Engineer: The starting design is a 92-residue minibinder against a Crinkler effector protein N-terminal domain-containing protein from Mucoromycota, possibly just one domain of it.

Target: MFHSSPMDIDLKIFCLVEGEPISMAFSVKVSSADTDDDLKKVIKAEKSPRFDDIAADELKLWRVSIPYIPTNRDITVSLDSLDIKEQLDPISVIADVFQESPAKRAIHIMGSAASIR

Starting binder: NLLGFTDEQLDELLDLMEKGIKEYLKEKGASEKEKDKAQQILNDFYFASYDLDEEEYYKYLKEVKKEAETEIEREVVDIIREIFKEFRKENQ

Co-folded model of the target and the binder:
Amino acid sequence: MFHSSPMDIDLKIFCLVEGEPISMAFSVKVSSADTDDDLKKVIKAEKSPRFDDIAADELKLWRVSIPYIPTNRDITVSLDSLDIKEQLDPISVIADVFQESPAKRAIHIMGSAASIR
Amino acid sequence: NLLGFTDEQLDELLDLMEKGIKEYLKEKGASEKEKDKAQQILNDFYFASYDLDEEEYYKYLKEVKKEAETEIEREVVDIIREIFKEFRKENQ
Repeated sequence: MFHSSPMDIDLKIFCLVEGEPISMAFSVKVSSADTDDDLKKVIKAEKSPRFDDIAADELKLWRVSIPYIPTNRDITVSLDSLDIKEQLDPISVIADVFQESPAKRAIHIMGSAASIR
Repeated sequence: NLLGFTDEQLDELLDLMEKGIKEYLKEKGASEKEKDKAQQILNDFYFASYDLDEEEYYKYLKEVKKEAETEIEREVVDIIREIFKEFRKENQ
């Protein structure tokens, strides 16, 4: 097993909680070596107290690509309205999700506390 | 972007603005609603950096401040302006 610390990079990604308007996006800084479960912990901490009553592993994360432009900033986005989305595997690493740099001017991750359907 | 910053510089600028705004809001004991509004203002200015040159950026700050409804909103715009001004000086 090789150690890849010199090749780990910090990524700034923009996140949005489902049901909030696009203008409530927020950035988080994560290592490309972090897991998707680690990302849940960061998101929960950043949105405190919104999710204080749930465990981090109860958050579901979705890879999305929602442009941030002046005309859409007040739109409330639901996962059901998105044509392109992919739920994150909790054991994958951020490098697997973002094999290329995250798109500029966009929201990259949506989080939802909704029960599994 | 039209401001001419690298992606790393834009990330640092955002971090500085977030820190300054959070410190101000903590000092004022801002409500959750006021914190939400400040986040929205920050996002608008951060993402504007992709579309505006420096002169347009300062004009935009002035217009948003003129239209702001509360003193907290106006001070958040002032914090953004001063941090941008100092960051520009240090990174020319």

How does it sit?

Analyst: Two helices make contact. The first sets acidic side chains near the target's K12 and K104. The second runs past the target's S23 to A25 loop and lays aromatic rings against its F14, Y68 and R105. All structures and outcomes here are computed estimates, and none has been measured.

Engineer: What happens in the first trial, D15Q with E32G?

Analyst: Predicted affinity falls. On helix 1, D15 forms a salt bridge with the target's K12, whereas neutral glutamine only grazes its K29. On helix 2, glycine gives up E32's contact with the target's P49. Either loss could matter. The starting sequence remains the working design.

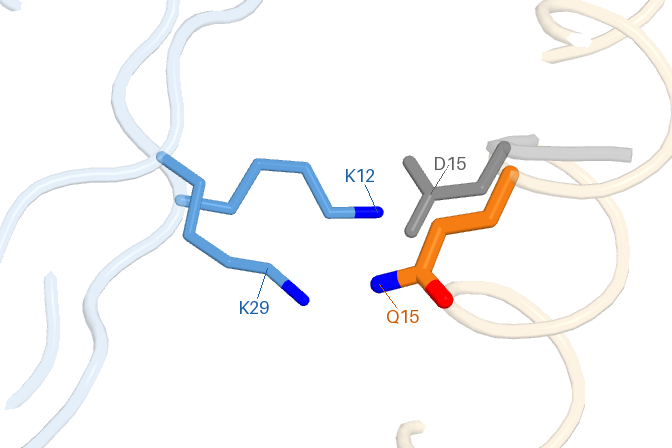
D15Q beside target K12 and K29, with the old side chain gray, the new one orange and target residues blue. Dashes in these pictures mark polar contacts in a single prediction; only those that persist from model to model count as bonds in the text.

Engineer: And L14D with D44E?

Analyst: That pair is superior by the score and becomes the working design. L14, on helix 1, lies against the target's K12 and F14; aspartate leaves the ring but adds a salt bridge to K12. On helix 2, E44 keeps D44's hydrogen bond to target Y68 and salt bridge to target R73. The added charge pair may help, though neither mutation is isolated.

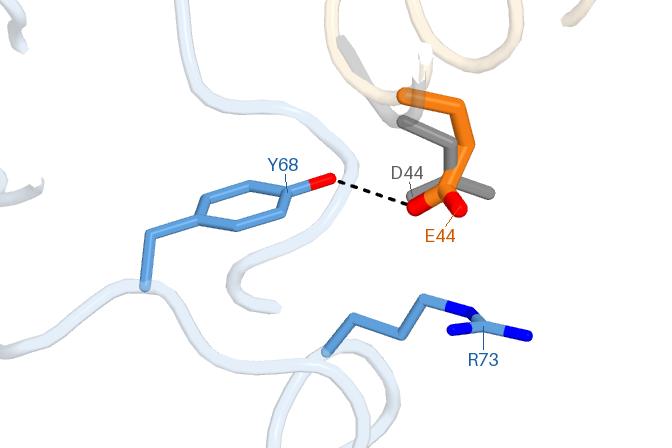
D44E with target Y68 and R73.

Engineer: What about Y46R, on helix 2?

Analyst: Predicted affinity rises. Arginine rests on the target's F14, as tyrosine does, and adds a hydrogen bond to its S27, plausibly because a long chain with a polar tip can serve both. The binder's D11 also gains a salt bridge and backbone hydrogen bond with target K12, while its E44 loses the bond to Y68. R46 joins the working design.

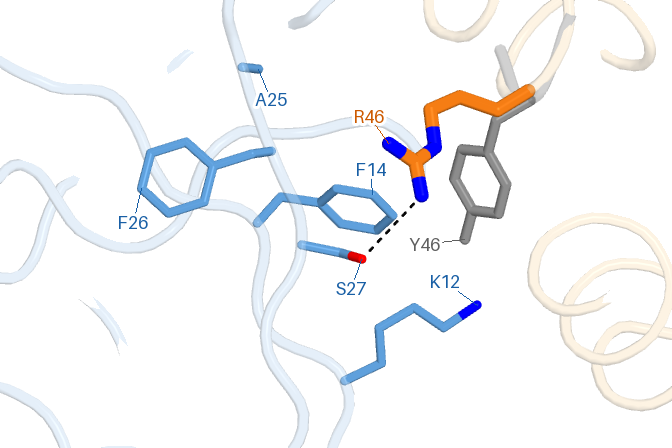
Y46R with target K12, F14, A25, F26 and S27.

Engineer: How do D36L and F47V fare together?

Analyst: They are predicted to be severely damaging and are not kept. In helix 2, D36 touches the target's M24, and F47 nestles among its F14, Y68 and R105. Valine may be too short to span those three, but the variant has no reliable placement from which to read contacts.

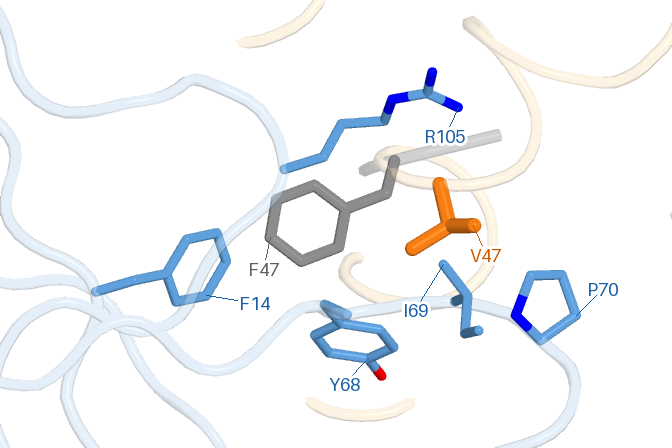
F47V with target F14, Y68, I69, P70 and R105.

Engineer: What does R46A do?

Analyst: Predicted affinity falls sharply, so arginine stays. Alanine holds neither F14 nor S27 on the target, and the binder's D11 loses its bonds to K12. This single mutation suggests that the position needs reach.

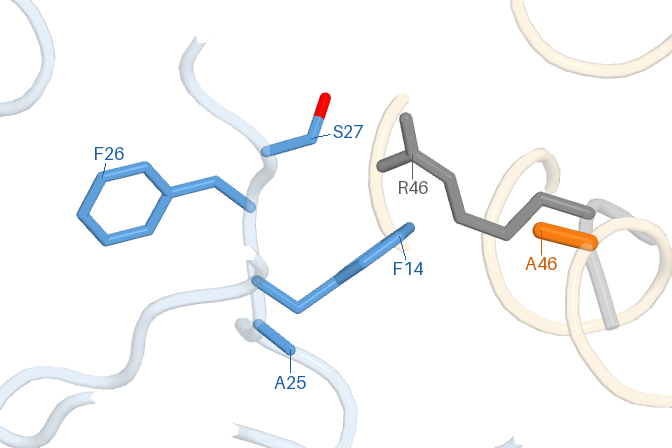
R46A with target F14, A25, F26 and S27.

Engineer: And E44Q?

Analyst: It is inferior to the working design by the score. Glutamine is about glutamate's size but cannot form the salt bridge with target R73, and it only brushes R73 and Y68. Both aspartate and glutamate make that bridge, so charge seems to be what counts.

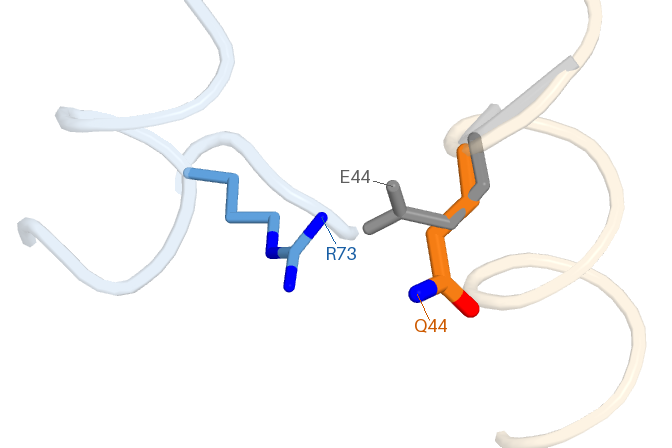
E44Q with target R73.

Engineer: What comes of D15R?

Analyst: A large fall in predicted affinity, and D15 is retained. In the working design, that aspartate pairs with both K12 and K29 on the target. Arginine finds no lasting contact, probably because it brings positive charge toward two lysines.

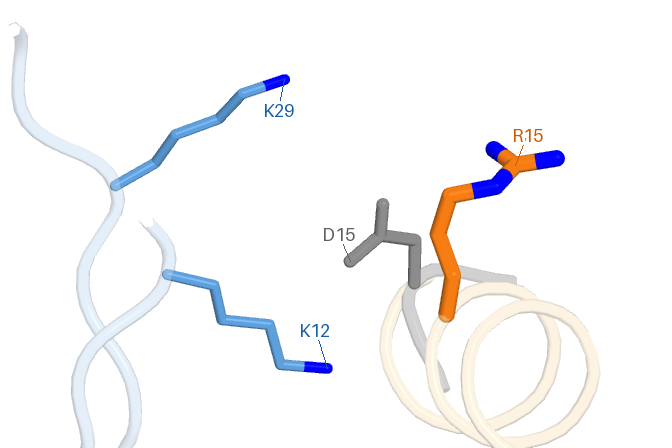
D15R with target K12 and K29.

Engineer: How about Q39Y, on helix 2?

Analyst: The mutation is predicted to be damaging and is dropped. Glutamine lies against the target's M24 and hydrogen-bonds to the backbone of its A25. Tyrosine sustains neither contact, perhaps because a rigid ring cannot follow the loop as a flexible amide does.

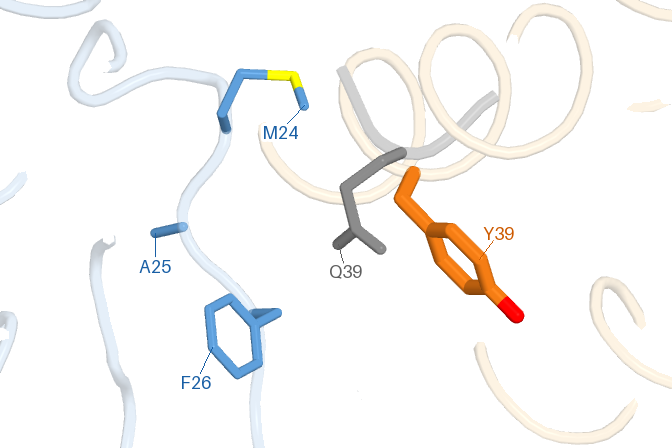
Q39Y with target M24, A25 and F26.

Engineer: What of D36G with R46K?

Analyst: By the score, the pair is far inferior to the working design. Glycine removes the side chain touching target M24 and may loosen the helix. Lysine keeps the charge but lacks the flat, branched tip that arginine offers near target F14 and S27. The modelled complex is too uncertain to separate these possibilities.

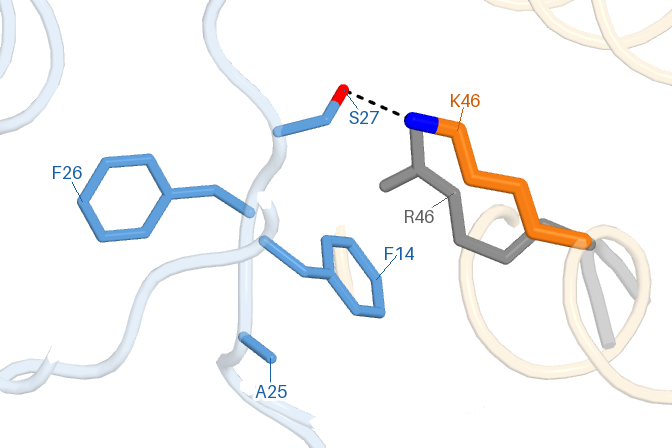
R46K with target F14, A25, F26 and S27.

Engineer: And R46Y with D51N?

Analyst: Predicted affinity falls steeply, so neither is adopted. The restored tyrosine contacts target K12 and F14 but misses the hydrogen bond to S27. Farther along helix 2, D51 touches target P70 and forms a salt bridge with R105, which neutral asparagine hardly reaches. Both lost polar links may contribute.

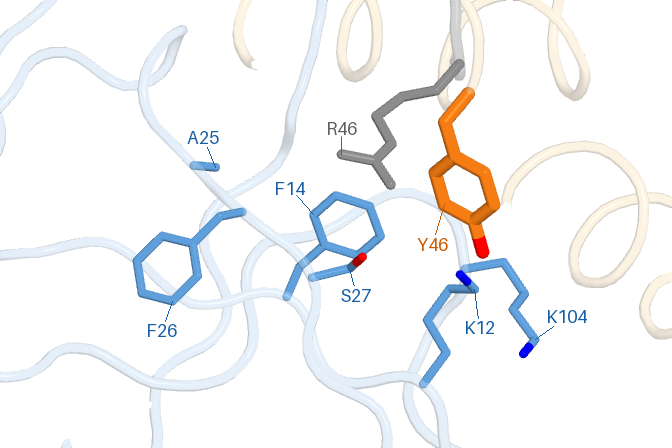
R46Y with target K12, F14, A25, F26, S27 and K104.

Engineer: Where do D36I and F47I lead?

Analyst: To a much lower predicted affinity, leaving the working design unchanged. Isoleucine is hydrophobic, but it branches close to the backbone and lacks the broad face F47 presents to target F14, Y68 and R105. That explanation is tentative, since the residue facing target M24 also changes and no dependable binding arrangement emerges.

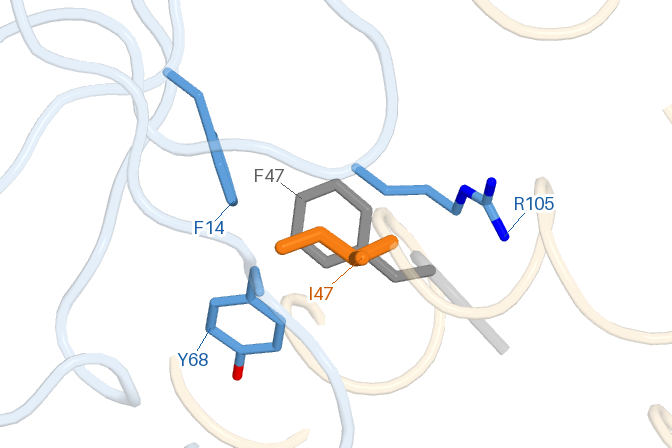
F47I with target F14, Y68 and R105.

Engineer: What about K22N with R46G?

Analyst: The combination is predicted to be highly damaging and is set aside. K22, on helix 1, forms a salt bridge with the target's E46, which asparagine cannot do. At the binder's own position 46, glycine leaves nothing to reach target F14 or S27. The result echoes R46A, though the binder's placement here is unresolved.

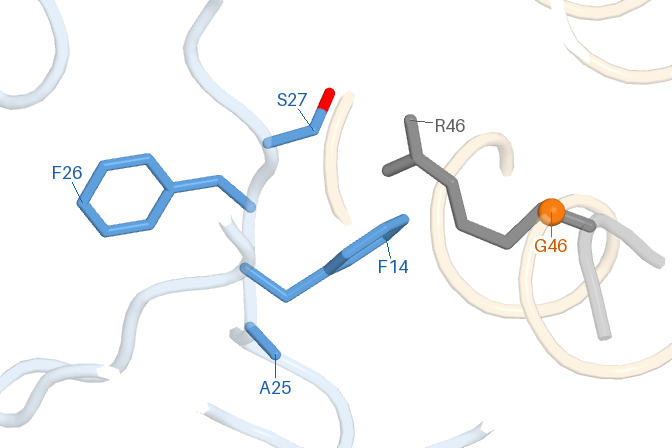
R46G with target F14, A25, F26 and S27.

Engineer: And K22R with Y50S?

Analyst: That variant is inferior by the score and is not carried forward. Arginine preserves the salt bridge to target E46. On helix 2, serine still touches target R105, as Y50 does, and adds a hydrogen bond. Elsewhere, the binder's R46 sits near the like-charged target K12, and its D11 loses a backbone hydrogen bond. The contacts at the mutated positions do not explain the decline.

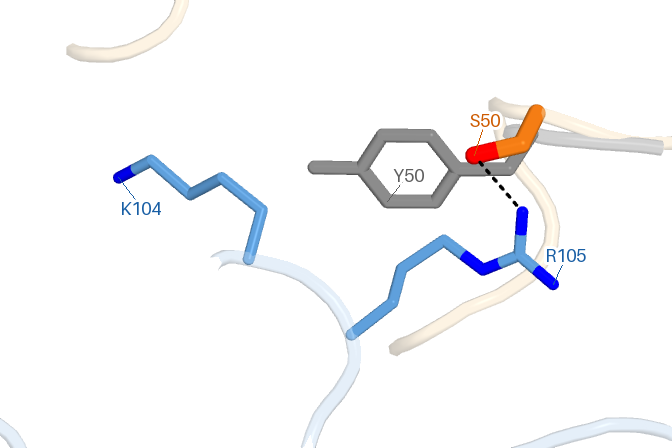
Y50S with target K104 and R105.

Engineer: How do D14Y and N43I compare with the working design?

Analyst: Predicted affinity falls a long way, and both are discarded. Tyrosine trades the salt bridge to target K12 for packing against K12, F14 and S27. On helix 2, isoleucine touches target F14, A25 and Y68, but cannot make N43's hydrogen bonds to the backbone of S23 and A25. Extra packing apparently fails to repay the polar bonds.

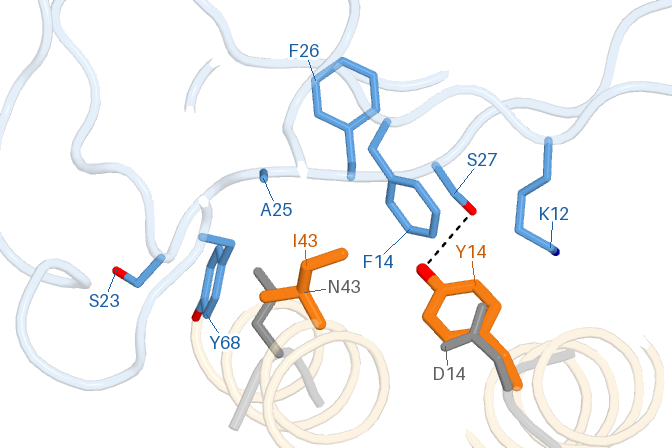
N43I and D14Y with target K12, F14, S23, A25, F26, S27 and Y68.

Engineer: What happens with D7E and E18M, both on helix 1?

Analyst: They are markedly inferior by the score, so the working design stands. Either acid at position 7 touches target K104. Methionine removes E18's unfavorable closeness to target E46, but also its hydrogen bond to S27. That bond may matter, although trial 2 improves while losing it, so the cause is uncertain.

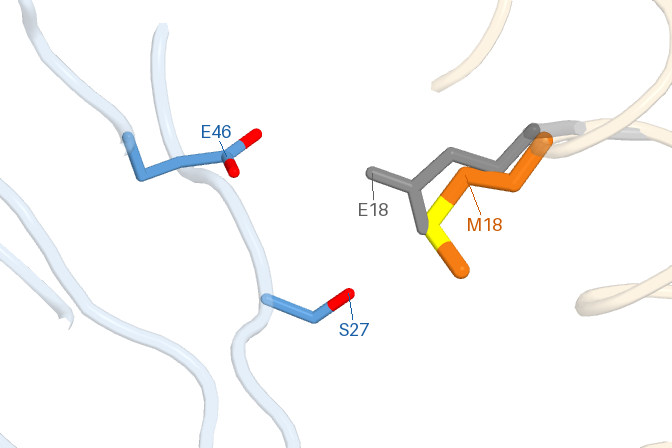
E18M with target S27 and E46.

Engineer: What does F47M do alone?

Analyst: It is predicted to be strongly damaging, and phenylalanine stays. Methionine keeps target Y68 but shifts toward I69 and P70, abandoning F14 and R105. The binder's D51 also loses contact with P70. Hydrophobicity alone seems insufficient here, and the ring's shape probably matters.

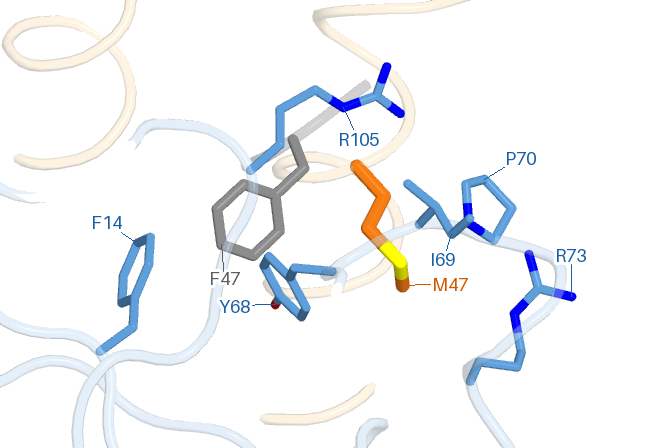
F47M with target F14, Y68, I69, P70, R73 and R105.

Engineer: And N43D with F47L?

Analyst: Predicted affinity falls heavily, with no trustworthy model of the complex. Aspartate lacks the hydrogen-bond donor that N43 can offer the target's S23 and A25 backbone, and leucine lacks the ring that meets its F14, Y68 and R105. Either could be responsible, and neither is kept.

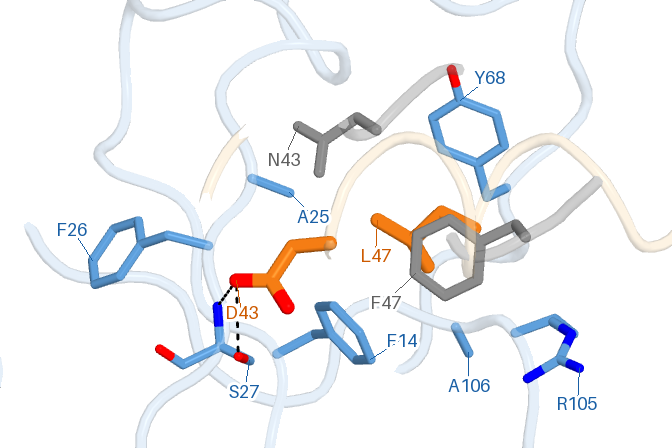
F47L and N43D with target F14, A25, F26, S27, Y68, R105 and A106.

Engineer: Which design comes out best overall?

Analyst: The one carrying L14D, D44E and Y46R. It is far superior to the start by the score, and its interface is predicted with confidence.

Final binder: NLLGFTDEQLDELDDLMEKGIKEYLKEKGASEKEKDKAQQILNEFRFASYDLDEEEYYKYLKEVKKEAETEIEREVVDIIREIFKEFRKENQ

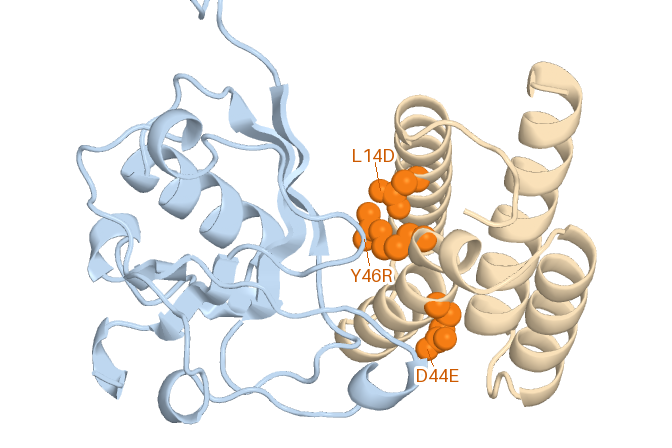
The final complex, with the target pale blue, the binder pale orange and side chains that differ from the start as orange spheres.

Engineer: So what does this target want from a binder?

Analyst: The predictions favor a compact aromatic contact surrounded by matched charges and hydrogen bonds. Single mutations give the clearest support to phenylalanine at binder position 47, against target F14, Y68 and R105, and arginine at 46, reaching F14 and S27. They also favor acids at 15, facing target K12 and K29, and at 44, facing R73, plus glutamine at 39 along the A25 backbone.

Paired mutations suggest, less firmly, keeping acids at binder positions 14 and 51 for target K12 and R105, and asparagine at 43 for the loop backbone. The predictions argue against aliphatic residues at 47, very small ones at 46, neutralizing or reversing the acids that face basic target residues, and replacing the backbone-binding amides with bulky or hydrophobic side chains.